The target is a transcriptional regulator with an XRE-family HTH domain, from Burkholderiaceae.

Target sequence: MELAEVFGAVLREHRIRAELTQEQFAFEADIRRNYVSMLELGQHQPTLTMLFSLAAALKCSPSDLIAEVEQKLKNSRRSLRKAPKPAKKRVKASPRKSGREATDSSPRRARG

Starting nanobody: QVQLQESGGGLVQAGGSLRLSCAASGRDLSDYIMAWFRQTPGKEREFVAAIRWRSGGTLYADSVKGRLTISRGNAKNTVSLQMNVLKPDDTAVYYCAAGLSLLRLKYSYWGQGTQVTVSS

Every structure and outcome here comes from computer prediction, with nothing measured in a lab.

Round 1. In the binder's CDR2, A50 packs against F27 on a target helix, and T58 only grazes that ring. What does A50→G + T58→S do?

Prediction: Binding is reduced. Both new residues make only marginal contact with F27, although binder L102 now packs on target Q24. Each change removes a methyl group, and the one at position 50 may have helped seat the ring.

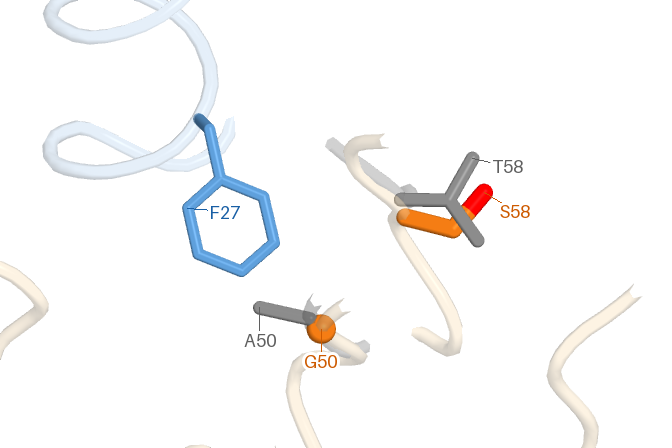
A50→G + T58→S beside target F27, with old side chains gray, new ones orange and target residues blue. The close-ups each come from a single predicted structure, whose polar contacts are dashed; only those that persist from model to model count as bonds in the text.

Round 2. Binder L59 lies against target E23, Q24 and F27, while R104 in CDR3 sits near a like charge, target K59. How does L59→K + R104→S fare?

Prediction: A large loss. The model finds no reliable pose, so there are no new contacts to read. Replacing a leucine beside an aromatic ring with a charged residue may cost more than easing the repulsion returns.

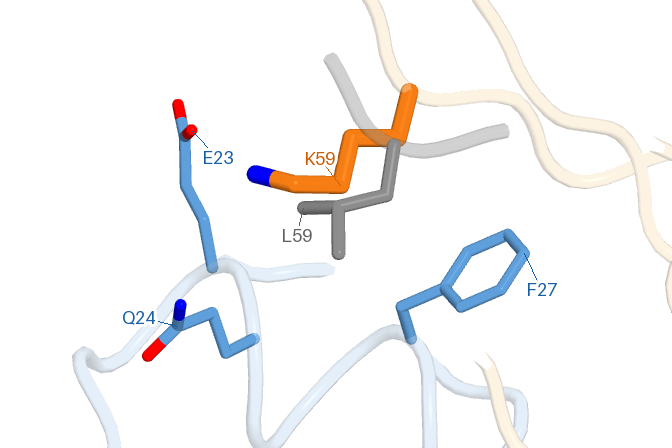
L59→K with target E23, Q24 and F27.

Round 3. Binder I33, in CDR1, packs on target F27 along with L59, and S55 hydrogen-bonds to D30 in a target loop. What follows from I33→P + S55→Q + L59→F?

Prediction: The set is computed to be strongly unfavorable. Again the binder cannot be placed with confidence. Proline constrains the backbone, glutamine is longer than serine and phenylalanine bulkier than leucine, so any of them could spoil the fit.

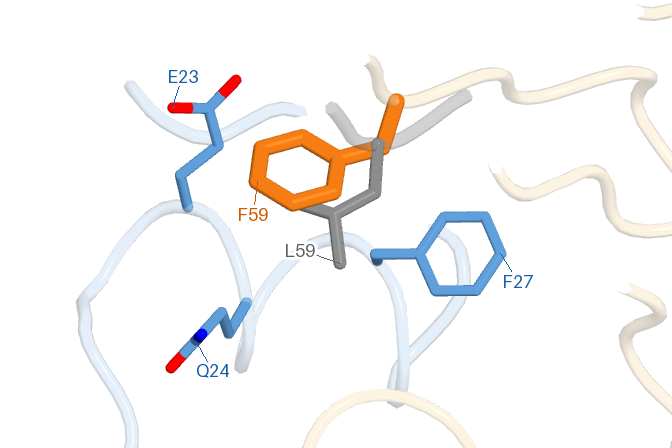
L59→F with target E23, Q24 and F27.

Round 4. W53, in the binder's CDR2, has no consistent contact with the target. What about W53→L?

Prediction: Binding is improved, and this design becomes the running best. L53 makes no lasting contact either, but binder L103 now packs on target E28. The effect is presumably indirect, perhaps through how the binder's loops settle.

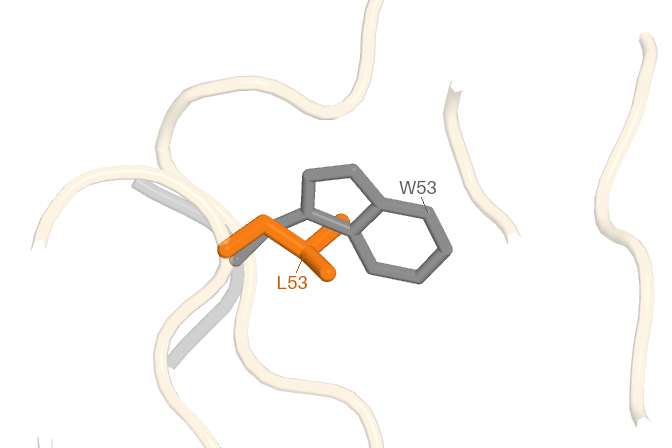
W53→L, with no target residue near enough to draw.

Round 5. Binder G57 just brushes target F27, and R104 now packs on target K59 despite their matching charges. What comes of G57→I + R104→D?

Prediction: Binding is essentially unchanged, so the running best stands. The pose shifts, I57 packs on target D30 and I31, and D104 hardly reaches K59. Packing gained in one place may offset packing lost in the other.

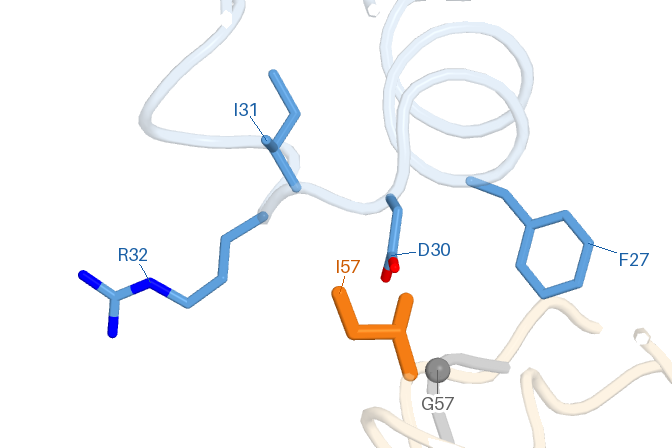
G57→I with target F27, D30, I31 and R32.

Round 6. Take the same binder residues, G57 at the edge of target F27 and R104 against target K59. How does G57→A + R104→K compare with the running best?

Prediction: The pair is predicted to impair binding. A57 only skims target F27 and D30, and K104 scarcely meets K59. Alanine seems too short to supply the packing isoleucine made, while lysine keeps the positive charge and gives up arginine's contact.

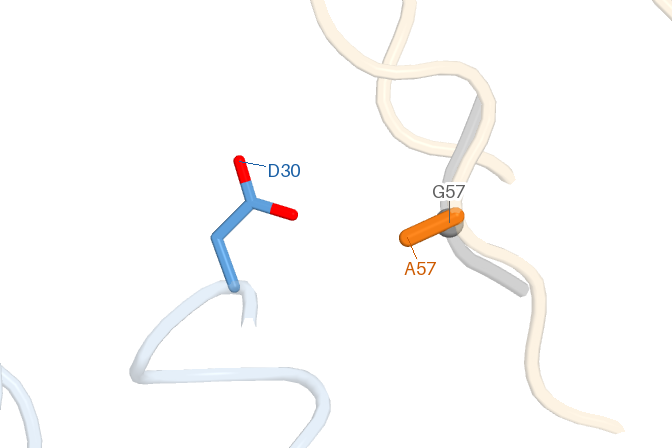
G57→A beside target D30.

Round 7. Binder G57 offers target F27 very little, whereas L59 rests on E23, Q24 and F27. What happens with G57→D + L59→I?

Prediction: A loss. I59 keeps leucine's partners, but D57 puts a negative charge near target D30. Binder S55 loses its hydrogen bond to D30, while R52 gains a salt bridge there. Repulsion between the aspartates is a plausible cause, though isoleucine's different shape may contribute.

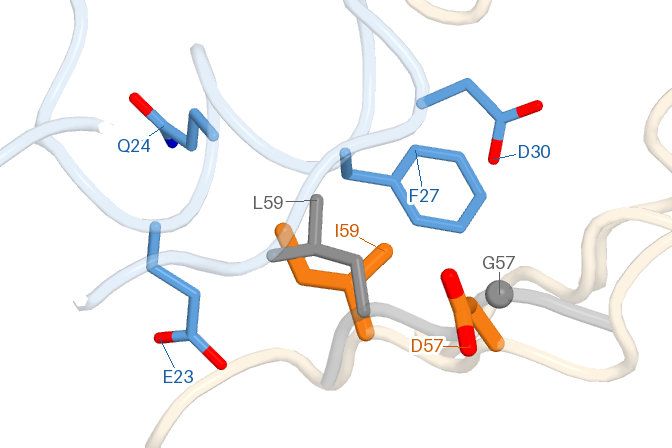
G57→D + L59→I with target E23, Q24, F27 and D30.

Round 8. R54, in the binder's CDR2, has no regular partner on the target. What is the effect of R54→L?

Prediction: Binding stays about level, and the change is not kept. L54 finds no partner either, which suggests that charge at this position matters little to the interface.

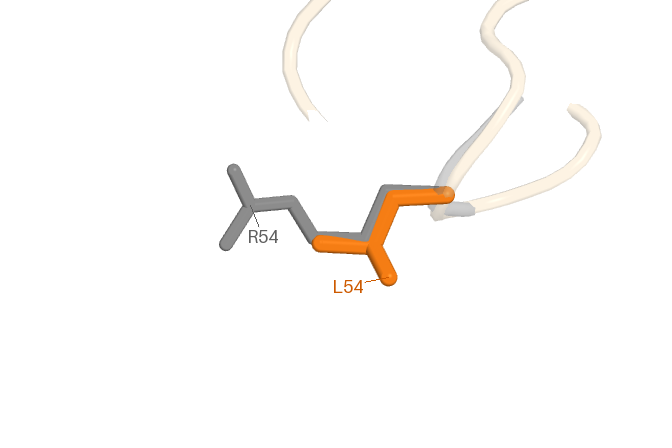
R54→L, with no target residue in drawing range.

Round 9. Binder R104 still lies against the positive K59 of the target. What does R104→D do by itself?

Prediction: No appreciable difference, so R104 stays. D104 forms a salt bridge with K59, but the pose shifts and binder L103 stops packing on target E28. The charge pair may only repay the lost packing, and salt bridges exposed to water are often worth little.

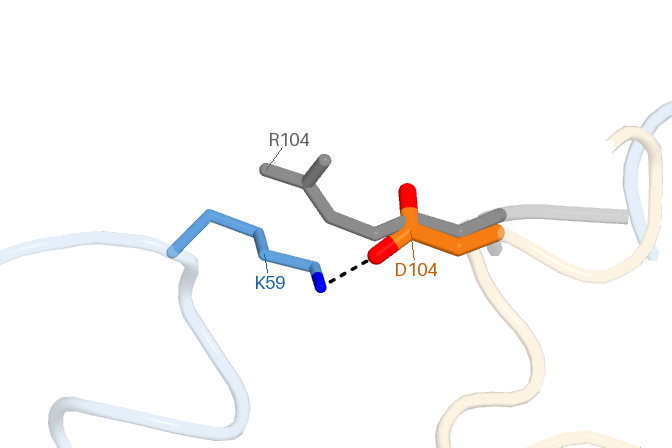
R104→D with target K59, the old binder overlaid on the new pose.

Round 10. Binder S55 hydrogen-bonds to target D30, the backbone of L102 in CDR3 bonds to target E28, and R104 leans on target K59. Where does S55→N + L102→T + R104→K lead?

Prediction: Binding is reduced. N55 preserves the bond to D30 and binder R52 adds a salt bridge there, but neither T102 nor K104 holds a contact. A loosened CDR3 is the likely cost.

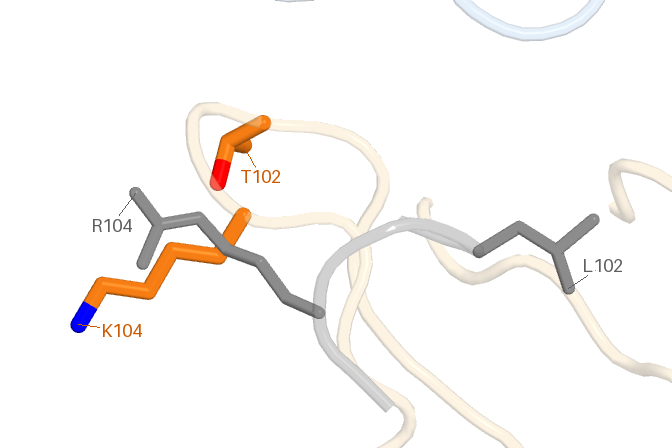
L102→T + R104→K, the old binder overlaid on the new pose, with no target residue close enough to show.

Round 11. Binder I33 sits against target F27, and L102 bonds to target E28 through its backbone. What do we expect of I33→S + L102→M?

Prediction: The pair is computed to be unfavorable. Both new residues pack on F27, but the backbone bond to E28 is gone. That lost bond could be responsible, as could a small polar serine covering the ring less well than isoleucine.

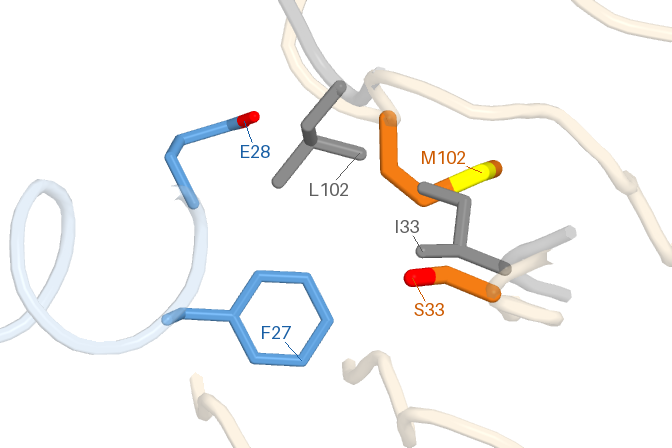
I33→S + L102→M with target F27 and E28.

Round 12. Binder R52 hydrogen-bonds to the backbone of target F27 and E28 and packs on D30, while S55 bonds to D30 and L102 to E28. How does R52→Y + S55→R + L102→F turn out?

Prediction: Binding falls sharply. Yet Y52 keeps the backbone bonds and packs on F27 and D30, R55 forms a salt bridge with D30, and F102 retains its bond while packing on target Q24 and F27. Binder R104 does lose its packing on target K59, but the contacts do not explain so large a drop.

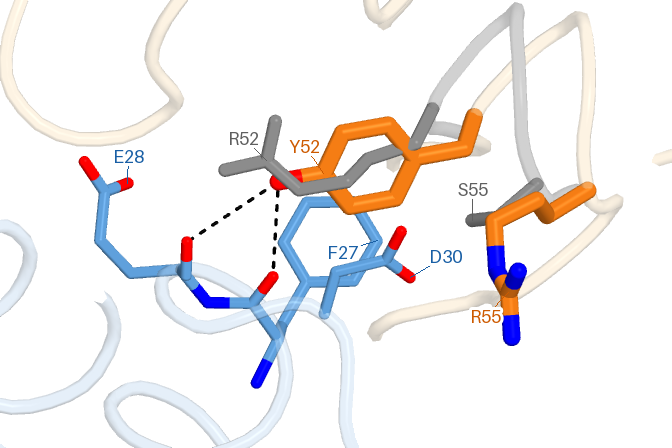
R52→Y + S55→R with target F27, E28 and D30.

Round 13. Binder S55 supplies a hydrogen bond to target D30, and L59 covers target E23, Q24 and F27. What is the result of S55→K + L59→N?

Prediction: The pair is predicted to impair binding severely, and no trustworthy pose emerges. Lysine, phenylalanine and now asparagine at binder position 59 have each accompanied such a collapse, whereas isoleucine kept the contacts. This suggests a need for an aliphatic side chain of leucine's size, though each came with other changes.

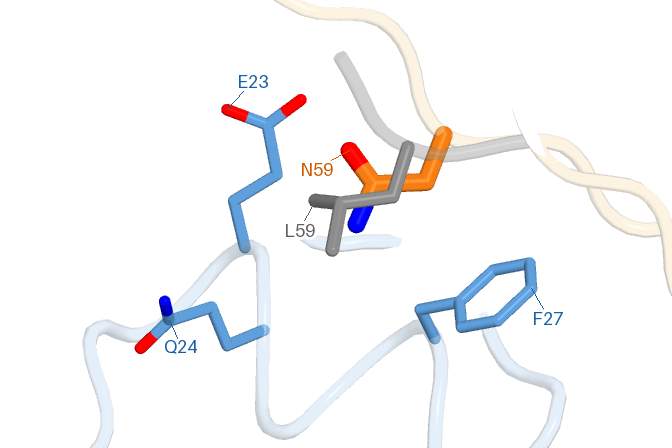
L59→N with target E23, Q24 and F27.

Round 14. Binder I33 packs on target F27, and S101 in CDR3 hydrogen-bonds to target E28 and K59. What does I33→V + S101→R bring?

Prediction: A loss. The pose shifts, and although V33 still meets F27, R101 only grazes target E28, A56 and A57. Arginine might seem a natural partner for glutamate, but it is probably too long for the spot where serine made its bonds.

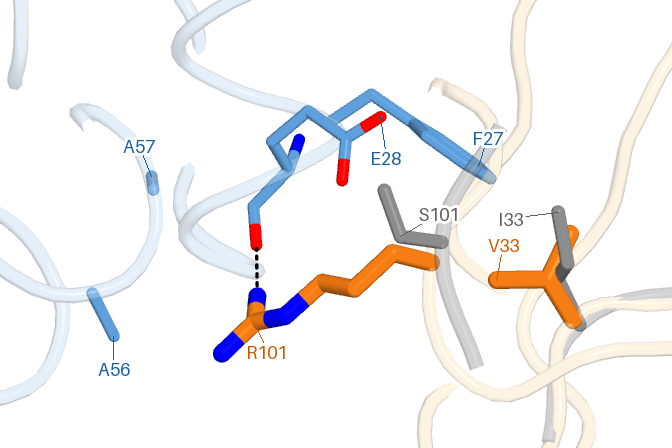
I33→V + S101→R with target F27, E28, A56 and A57, the old binder overlaid on the new pose.

Round 15. Binder G57 is barely in reach of target F27, and S108 in CDR3 has no stable contact. What about G57→I + S108→W?

Prediction: A gain, and both changes join W53→L in the running best. I57 packs on target F27, D30 and I31, while W108 stays off the target. Binder D62 is no longer near the like charge of target E23, and R104 stops packing on target K59. Isoleucine's added surface is an appealing explanation, but it gave no net gain alongside R104→D, so W108 may matter too.

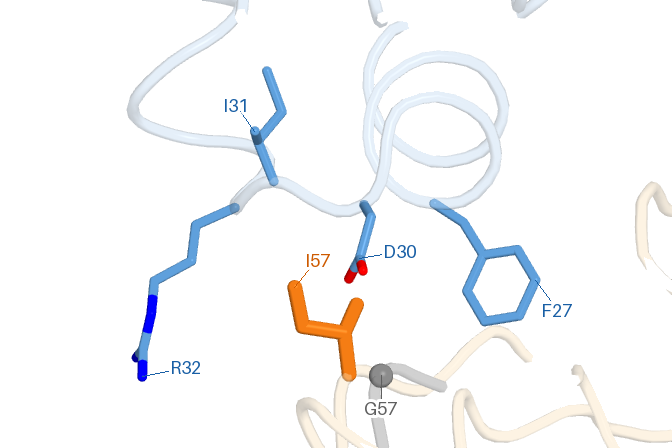
G57→I with target F27, D30, I31 and R32.

Round 16. Binder T58 grazes target F27, S101 bonds to target E28, and L103 packs on target L20, E28 and K59, with a backbone bond to K59. How does T58→S + S101→Y + L103→M do?

Prediction: Binding is greatly reduced. S58 remains marginal, Y101 packs on target E28 and A56 without serine's hydrogen bond, and M103 keeps L20 and E28 but moves its backbone bond from K59 to E28. Binder R104 gains contacts with target A56 and K59, while I57 leaves F27 and D30. Bulk at position 101 may again be disturbing the fit.

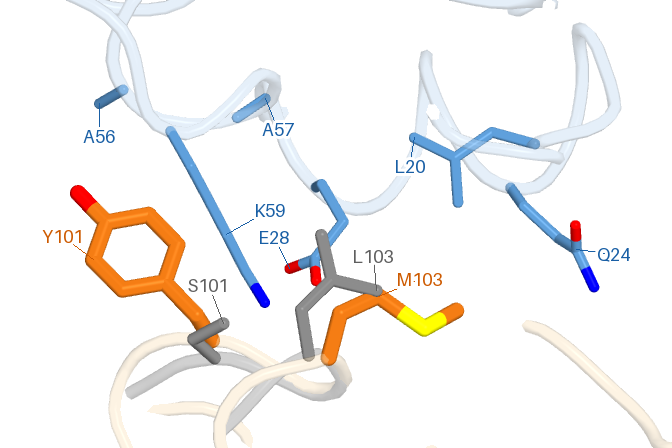
S101→Y + L103→M with target L20, Q24, E28, A56, A57 and K59.

Round 17. Binder R52 bonds to the backbone of target F27 and E28 and packs on F27 and D30, L103 lies against target L20, E28 and K59, and Y107 has no steady partner. What happens with R52→H + L103→R + Y107→G?

Prediction: The set is computed to be favorable and enters the running best. H52 keeps the packing and the bond to F27, though not the bond to E28. R103 retains leucine's contacts and adds a hydrogen bond to the backbone of target A57, despite the like charge of K59 nearby. G107 makes no contact, and binder I57 stops packing on F27. Arginine's long stem and polar tip plausibly suit this site, but no change can be credited alone.

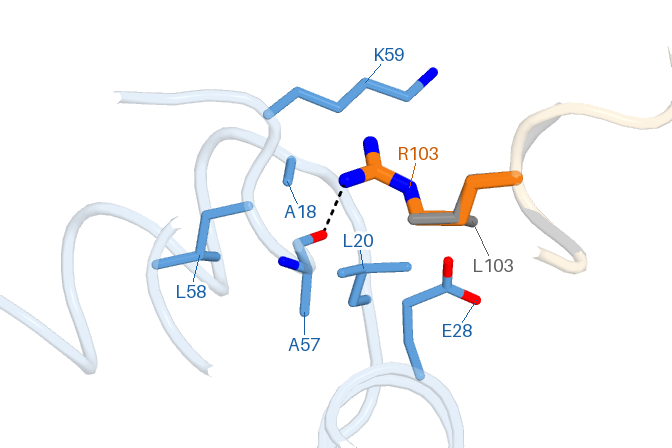
L103→R with target A18, L20, E28, A57, L58 and K59.

The best design overall carries R52→H + W53→L + G57→I + L103→R + Y107→G + S108→W. Its predicted binding is far better than the starting nanobody's, and its interface is modelled with confidence.

Final sequence: QVQLQESGGGLVQAGGSLRLSCAASGRDLSDYIMAWFRQTPGKEREFVAAIHLRSGITLYADSVKGRLTISRGNAKNTVSLQMNVLKPDDTAVYYCAAGLSLRRLKGWYWGQGTQVTVSS

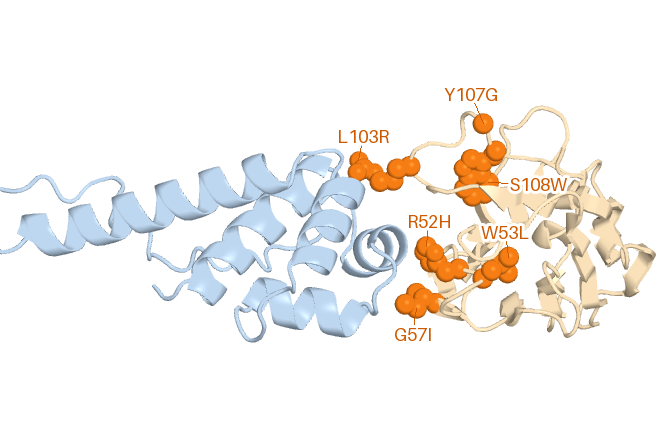
The whole final complex, with the target pale blue, the binder pale orange and side chains that differ from the start as orange spheres.

So what does this target want? The predictions favor a snug, largely nonpolar surround for its F27, built from binder I33, A50, H52, L59 and L102. At the neighboring target loop, they favor a small hydrogen-bond donor, S55, for D30 and an aliphatic I57 against D30 and I31. Target E28 is held by the short, polar S101 and the backbone of L102, and target E23 pairs with the framework's K65. At binder position 103, a long side chain spans target L20, E28 and K59, and arginine also reaches the backbone of A57.

Since most changes came in groups, the warnings are inferences. The predictions argue against polar or aromatic replacements for binder L59, trimming the side chains around target F27, bulk at binder position 101 and a negative charge near target D30. An added salt bridge does not guarantee a predicted gain, while a residue with no target contact, as W53→L shows, can still provide one.